Fitting a nanobody to a putative endonuclease

How can one binder suit a surface where greasy side chains, charges of both signs and exposed backbone sit side by side? That is the problem posed by this site on a putative endonuclease, where a helix neighbours a stretch of strand. Burying hydrocarbon is generally favorable, but polar groups that lose their water need new partners.

The target sequence: MPSDERPWFLYLIECRDGSYYAGITNDLDARYRAHVDGKGARYTRSHPPLRLLGSKSYPDRAAASRAEWEIKQLPKAKKPGFLTP

The starting nanobody (VHH): EVQLVESGGRLVRTGGSLRLSCAASGDTSSILILGWFRQAPGKEREVVAEIWRRTGSTVHADFVKGRFTISRDNAKNTVYLQMNSLKPEDTAVYYCAALAITRGGFTKRHWGQGTQVTVSS

Backbone model:
């Protein structure tokens, strides 16, 4: 039986070049470490992470995926506000 | 609630060294990342270095370029910033910061009160 008891997170990374990267995961610590180690995404291999700006939990992957699409549509300046209450 | 107390800031000469400390207390299990930021007069607060509490992975800003090193002592809930080869441009208030997960599922950044570092020429 599939399980969805684990929350999913939408997260936003500031890269060393000032750009932002948004993604989703069910293990925030492991995923961020993968980005730092150059094993996370093609983008962050070329644009190394500087810091995690924030994250927000969602009840399942589908909800997090919808939120990921929404944050990616926002102008850069508006993205951090998406992750605040 | 998370509380952060910095110490160690003082006046030093160009080329000198200094070690800052930050003790975390309260709900420390909620902390994902501890770090150091700095703010010079008239400038925006900027990240210096961060360390993940659980794994010890670190990231340093490019301007420190091997001069500053963040480290931790999880048994004491303390993070350090070793600052070497100090320059007048490093003069700033240095703030400890913690990024913690709230009960609402958002992350929140908590700040210490800051410690002044002054580098004389």
């Amino acid at each position: 039986m599939p399980s969805d008891e684990r929350p999913w997170f939408l997260y936003l990374i500031e890269c060393r070049d000032g750009s932002y990267y948004a993604g989703i995961t069910n293990d925030l610590d492991a995923r961020y470490r993968a980005h730092v180690d150059g094993k996370g995404a093609r983008y962050t291999r070329s644009h190394p992470p500087l810091r995690l700006l924030g994250s927000k939990s969602y009840p399942d992957r589908a909800a997090a995926s919808r939120a990921e699409w929404e944050i990616k549509q926002l102008p850069k300046a508006k993205k951090p506000g998406f992750l605040t209450p | 609630e998370v509380q952060l107390v910095e110490s160690g800031g003082r006046l030093v000469r160009t080329g000198g060294s200094l070690r800052l400390s930050c003790a975390a207390s309260g709900d420390t299990s909620s902390i994902l990342i501890l770090g150091w930021f700095r703010q010079a007069p008239g400038k925006e607060r900027e990240v210096v270095a961060e360390i993940w509490r659980r794994t010890g992975s670190t990231v340093h800003a490019d301007f420190v370029k091997g001069r500053f090193t963040i480290s931790r002592d999880n048994a004491k809930n303390t993070v350090y910033l070793q600052m070497n080869s100090l320059k007048p441009e490093d003069t700033a208030v240095y703030y400890c910061a913690a990024l913690a997960i709230t009960r609402g599922g958002f992350t929140k950044r908590h700040w210490g009160q800051g410690t002044q570092v002054t580098v004389s020429s």

All structures and binding outcomes here come from computation, not measurement. Residues are numbered sequentially along each chain, with no antibody numbering scheme, and belong to the binder unless marked as the target's. CDR1, CDR2 and CDR3 are the nanobody's variable loops.

1. Q: Val59 in CDR2 rests against target Val36 and Leu50. What does V59W do? A: It is expected to hurt binding relative to the start. The mutant has no reliable modelled pose, but tryptophan may be too bulky for this hydrophobic spot.

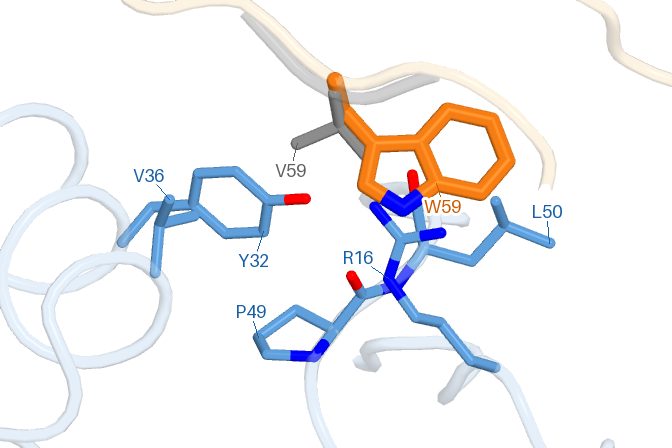
V59W laid onto the earlier pose, with the old side chain gray, the new one orange and target residues, including Val36 and Leu50, blue. These views use one predicted model apiece and draw its polar contacts as dashes; a bond that most other predictions lack is treated as absent in the text.

2. Q: Arg109 in CDR3 hydrogen-bonds to the backbone of target Leu52, close to the like charge of target Arg51. How does R109K fare? A: It is predicted to impair binding, and its placement is uncertain. Lysine keeps the charge, so arginine's reach and hydrogen-bonding geometry probably matter.

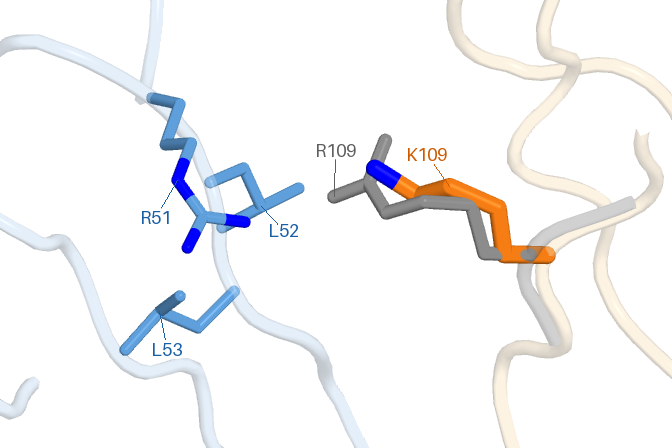
R109K beside target Arg51, Leu52 and Leu53.

3. Q: Thr107 in CDR3 hydrogen-bonds to the backbone of target Ser55 through both its backbone and its side chain. What about T107F? A: This replacement is expected to hurt binding. No dependable structure emerges, though phenylalanine lacks the hydroxyl needed for the side-chain bond.

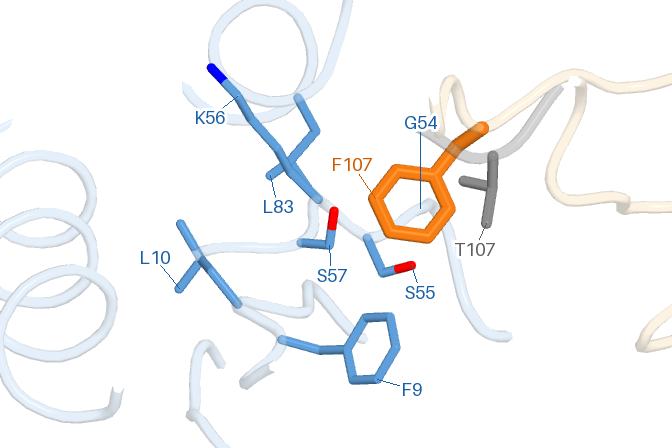
T107F laid onto the earlier pose, near target Gly54, Ser55 and Lys56.

4. Q: Arg54 in CDR2 forms a salt bridge with target Asp29, while Phe106 in CDR3 lies against target Lys56, Leu83, Thr84 and Pro85. What follows from R54F+F106V? A: Impaired binding is predicted, with no clear pose. Losing the charge, the ring or both could be responsible.

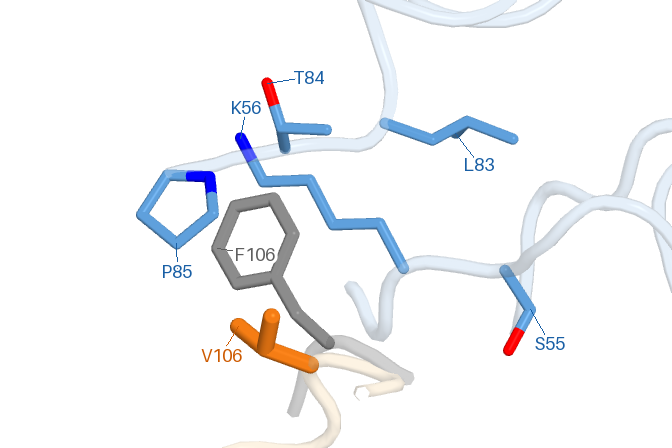
F106V laid onto the earlier pose, near target Lys56, Leu83 and Pro85.

5. Q: Thr55 in CDR2 only grazes target Asp29 and Arg33. What does T55D bring? A: It is expected to hurt binding, so the start remains the best design so far. The new contacts are uncertain, but aspartate may be repelled by target Asp29.

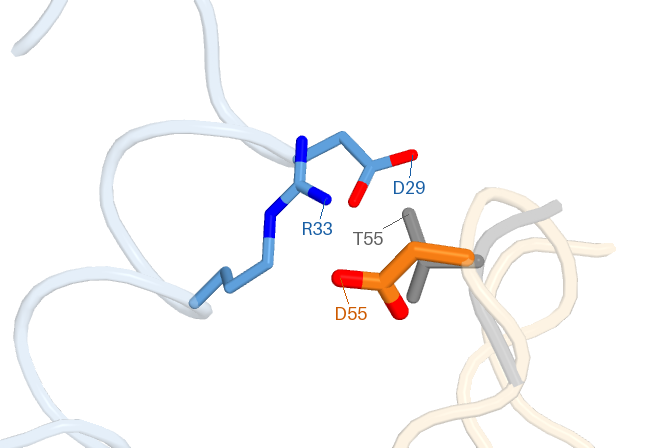
T55D laid onto the earlier pose, near target Asp29 and Arg33.

6. Q: Leu32 in CDR1 brushes target Leu28, and Trp52 in CDR2 covers target Asp29, Tyr32 and Leu52. How does L32I+W52L compare? A: The pair is predicted to improve binding and is carried forward. Ile32 meets target Leu28 and Asp29, the binder's Leu52 meets target Tyr32 and Arg33, and Ile33 gains contact with target Tyr32. Closer CDR1 packing may contribute, but neither replacement can be credited alone.

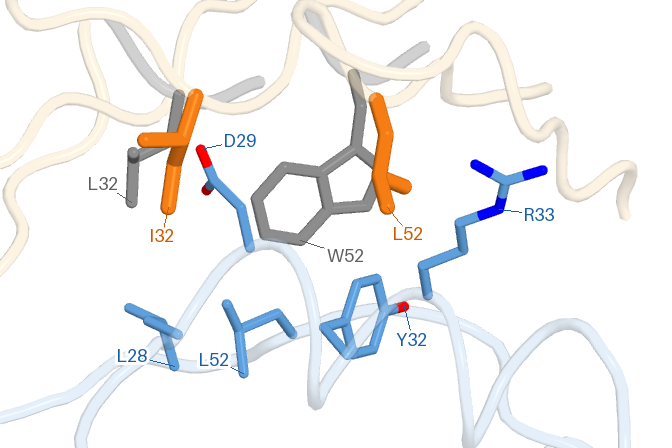
L32I+W52L among target Leu28, Asp29, Tyr32 and Arg33.

7. Q: Ile33 in CDR1 now touches target Tyr32 and Leu52, while the binder's Leu52 touches target Tyr32 and Arg33. What happens with I33F+L52D? A: Binding is expected to suffer badly, and the mutant cannot be placed reliably. Phenylalanine may crowd the interface, or aspartate may put a charge where hydrocarbon fits better.

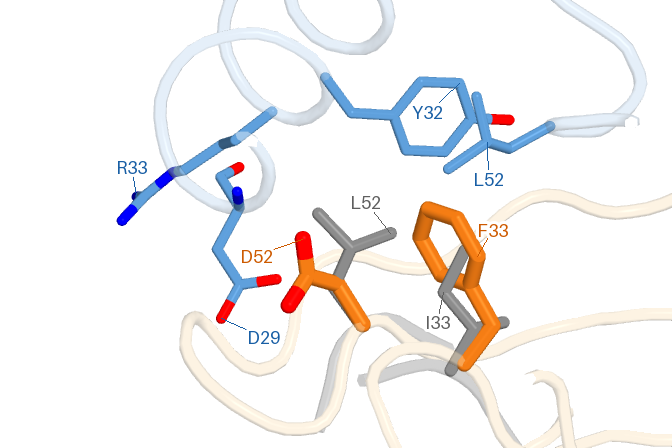
I33F+L52D laid onto the earlier pose, near target Asp29, Tyr32, Arg33 and Leu52.

8. Q: Ile33 contacts target Tyr32 and Leu52, Thr55 contacts target Arg33, and Phe106 contacts target Lys56 and Pro85. What does I33V+T55S+F106Y do? A: It is expected to help binding and becomes the best design so far. Val33 keeps target Tyr32, and the binder's Ser55 keeps target Arg33. Tyr106 hydrogen-bonds to target Lys56 and lies against it and target Leu83, Thr84 and Pro85, while Phe37 and Glu50 gain contact with target Arg51. The tyrosine hydroxyl is a plausible contributor, though its effect is not isolated.

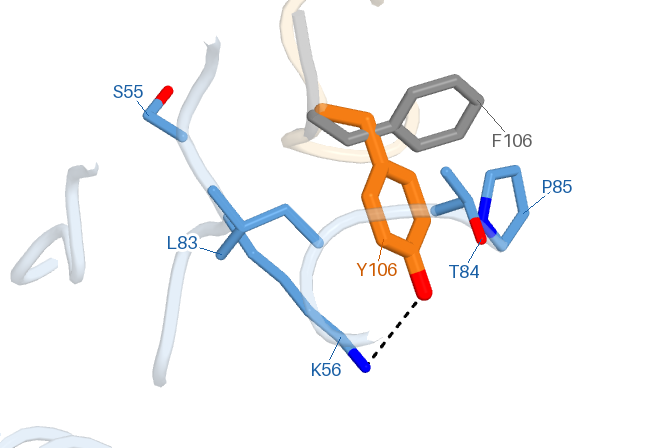
F106Y beside target Lys56, Leu83, Thr84 and Pro85.

9. Q: The binder's Leu52 sits against target Tyr32 and Arg33. What comes of L52W, which restores the starting residue? A: It is predicted to improve binding and is kept. Trp52 spans target Leu28, Asp29, Tyr32 and Leu52, although Glu50 loosens from target Arg51 and Val59 from target Val36. The broad ring probably fills this patch better, suggesting that mutant 6 owed its gain to L32I or to its different surroundings.

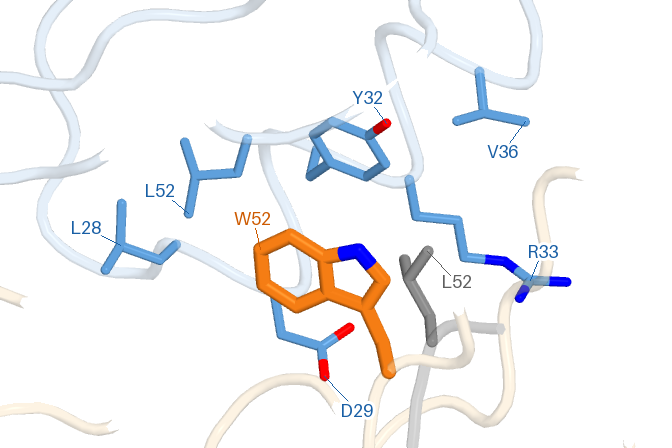
L52W among target Leu28, Asp29, Tyr32 and Leu52.

10. Q: Glu50 in CDR2 skims target Leu50, Arg51 and Leu52, and Trp52 fills the patch just described. What about E50D+W52V? A: A large impairment of binding is predicted, without a trustworthy pose. Valine probably covers too little of the patch, though the shorter acid may also cost something.

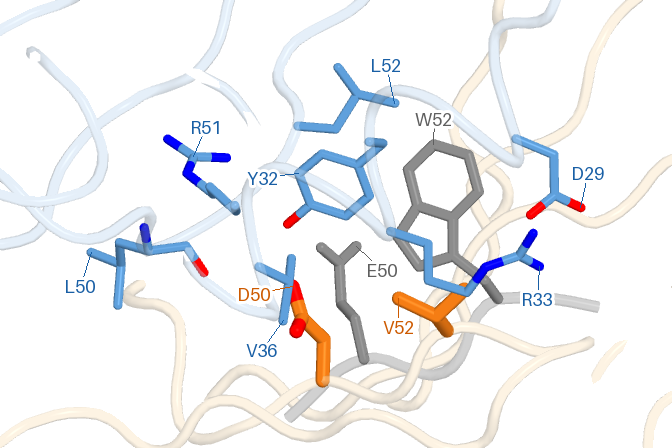
E50D+W52V near target Tyr32, Leu50, Arg51 and Leu52.

11. Q: Trp52 spans the same patch, while Val59 now touches target Tyr32 and Leu50. How does W52F+V59W fare? A: It is expected to hurt binding severely, and its geometry is unresolved. V59W is unfavorable alone in mutant 1, so the smaller ring at 52 need not be the cause.

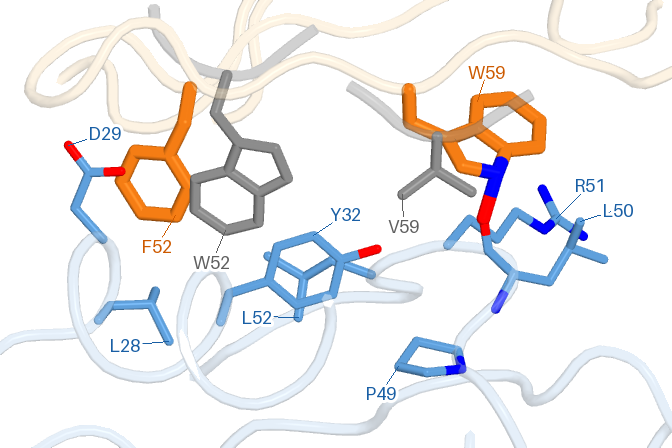
W52F+V59W near target Leu28, Tyr32, Leu50 and Leu52.

12. Q: Leu99 in CDR3 leans on target Leu52, and Thr107 touches and hydrogen-bonds to target Ser55. What does L99I+T107A do? A: The pair is predicted to impair binding greatly. With no settled pose, the missing hydroxyl and the altered branching at 99 both remain possible causes.

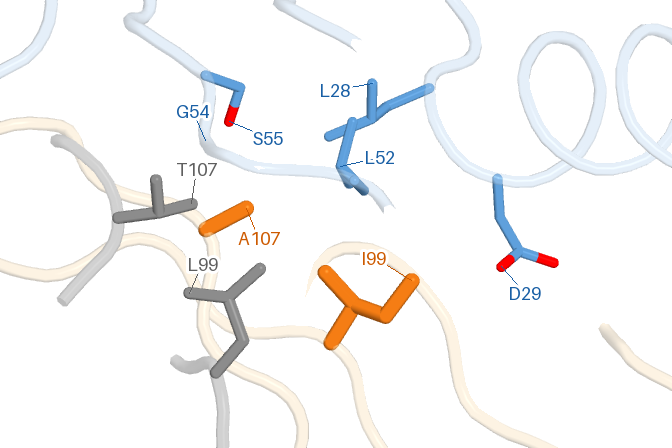
L99I+T107A near target Leu52, Gly54 and Ser55.

13. Q: In CDR2, Ser55 hydrogen-bonds to target Asp29, and Ser57 hardly reaches target Arg33. What follows from S55R+S57V? A: These replacements are expected to help binding, and both are carried forward. Arg55 forms salt bridges with target Asp27 and Asp29, keeps a backbone hydrogen bond to the latter, and touches target Ala30. Val57 settles against target Arg33 and Val36. Charge pairing and added hydrophobic contact may both contribute.

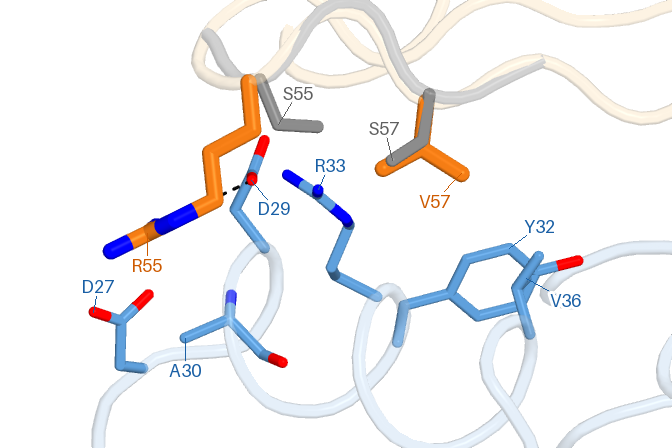
S55R+S57V beside target Asp27, Asp29, Arg33 and Val36.

14. Q: Trp52 and Val59 both touch target Tyr32, and Thr107 bonds to target Ser55. How does W52F+V59W+T107R compare? A: Predicted binding is much poorer, with no convincing pose. The mutant repeats the unfavorable pair from mutant 11, so arginine's own effect cannot be separated out.

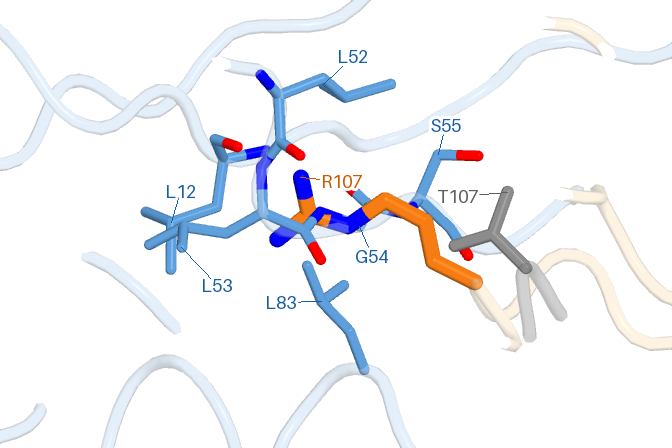
T107R laid onto the earlier pose, near target Leu53, Gly54 and Ser55.

15. Q: Ile32 lightly contacts target Leu28 and Leu52, Trp52 covers its patch, and Tyr106 engages target Lys56 and Leu83 through Pro85. What about I32M+W52L+Y106S? A: It is expected to hurt binding greatly. Met32 presses on target Leu28 and Leu52, but the binder's Leu52 reaches only target Tyr32 and Arg33, and Ser106 makes just glancing contact. Arg55 loses its salt bridge to target Asp27 and approaches the like-charged target Arg33, while Arg54 and Arg55 lose backbone hydrogen bonds to target Asp29. Removing both rings probably outweighs anything methionine adds.

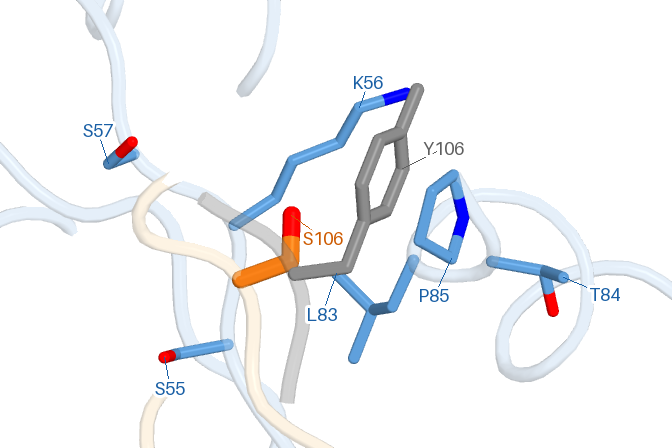
Y106S near target Lys56, Leu83, Thr84 and Pro85.

16. Q: Gly105 in CDR3 pairs backbone to backbone with target Ser57, while Trp52 covers target Tyr32 and its neighbours. What does W52N+G105W do? A: It is predicted to impair binding sharply, leaving the pose in doubt. Asparagine gives up hydrophobic surface, and a bulky residue at 105 may disturb the backbone pairing.

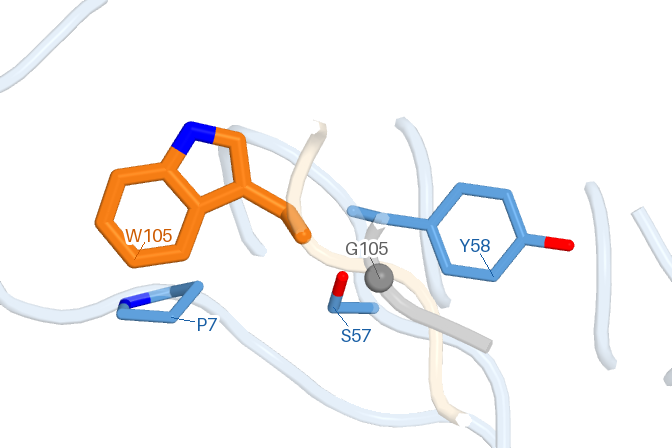
G105W near target Pro7, Ser57 and Tyr58.

17. Q: Val59 contacts target Tyr32 and Leu50, and Thr107 bonds to the backbone of target Ser55. How does V59Y+T107D fare? A: It is expected to hurt binding badly, and no reliable complex results. Tyrosine may be too large, and charged aspartate cannot donate a side-chain hydrogen bond as threonine can.

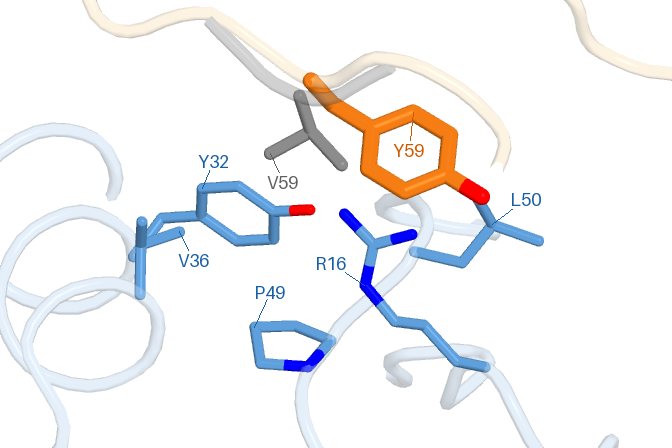
V59Y laid onto the earlier pose, near target Tyr32, Val36 and Leu50.

The best design overall is mutant 13, which is predicted to bind far better than the start and has a confidently modelled interface. It differs from the start by L32I+I33V+T55R+S57V+F106Y.

Its sequence: EVQLVESGGRLVRTGGSLRLSCAASGDTSSIIVLGWFRQAPGKEREVVAEIWRRRGVTVHADFVKGRFTISRDNAKNTVYLQMNSLKPEDTAVYYCAALAITRGGYTKRHWGQGTQVTVSS

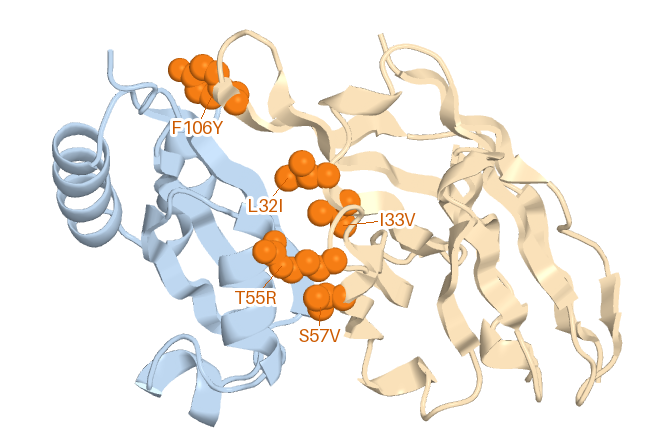
The final complex, with the target pale blue, the binder pale orange and side chains that differ from the start as orange spheres.

What does this target want from a binder? Around its helix, the predictions favor tryptophan at binder position 52, the only gain isolated by a single replacement. They also favor compact valines at 57 and 59, and arginines at 54 and 55 facing target Asp27 and Asp29, though support for Val57 and both arginines comes from combined replacements.

Along the target's strand, the predictions favor keeping the hydrogen bonds that Gly105, Thr107 and Arg109 make to its backbone, with an aromatic residue at 106, where tyrosine can also bond to target Lys56. The nanobody's framework completes the modelled interface, with Phe37 and Val47 against target Arg51 and Asp62 paired with target Arg16, but no mutant tests these positions.

Single replacements argue against aspartate at binder position 55, tryptophan at 59, phenylalanine at 107 and lysine at 109. Less directly, the combined mutants suggest avoiding small or polar residues at 52, added bulk at 33 or 105, and loss of the ring at 106.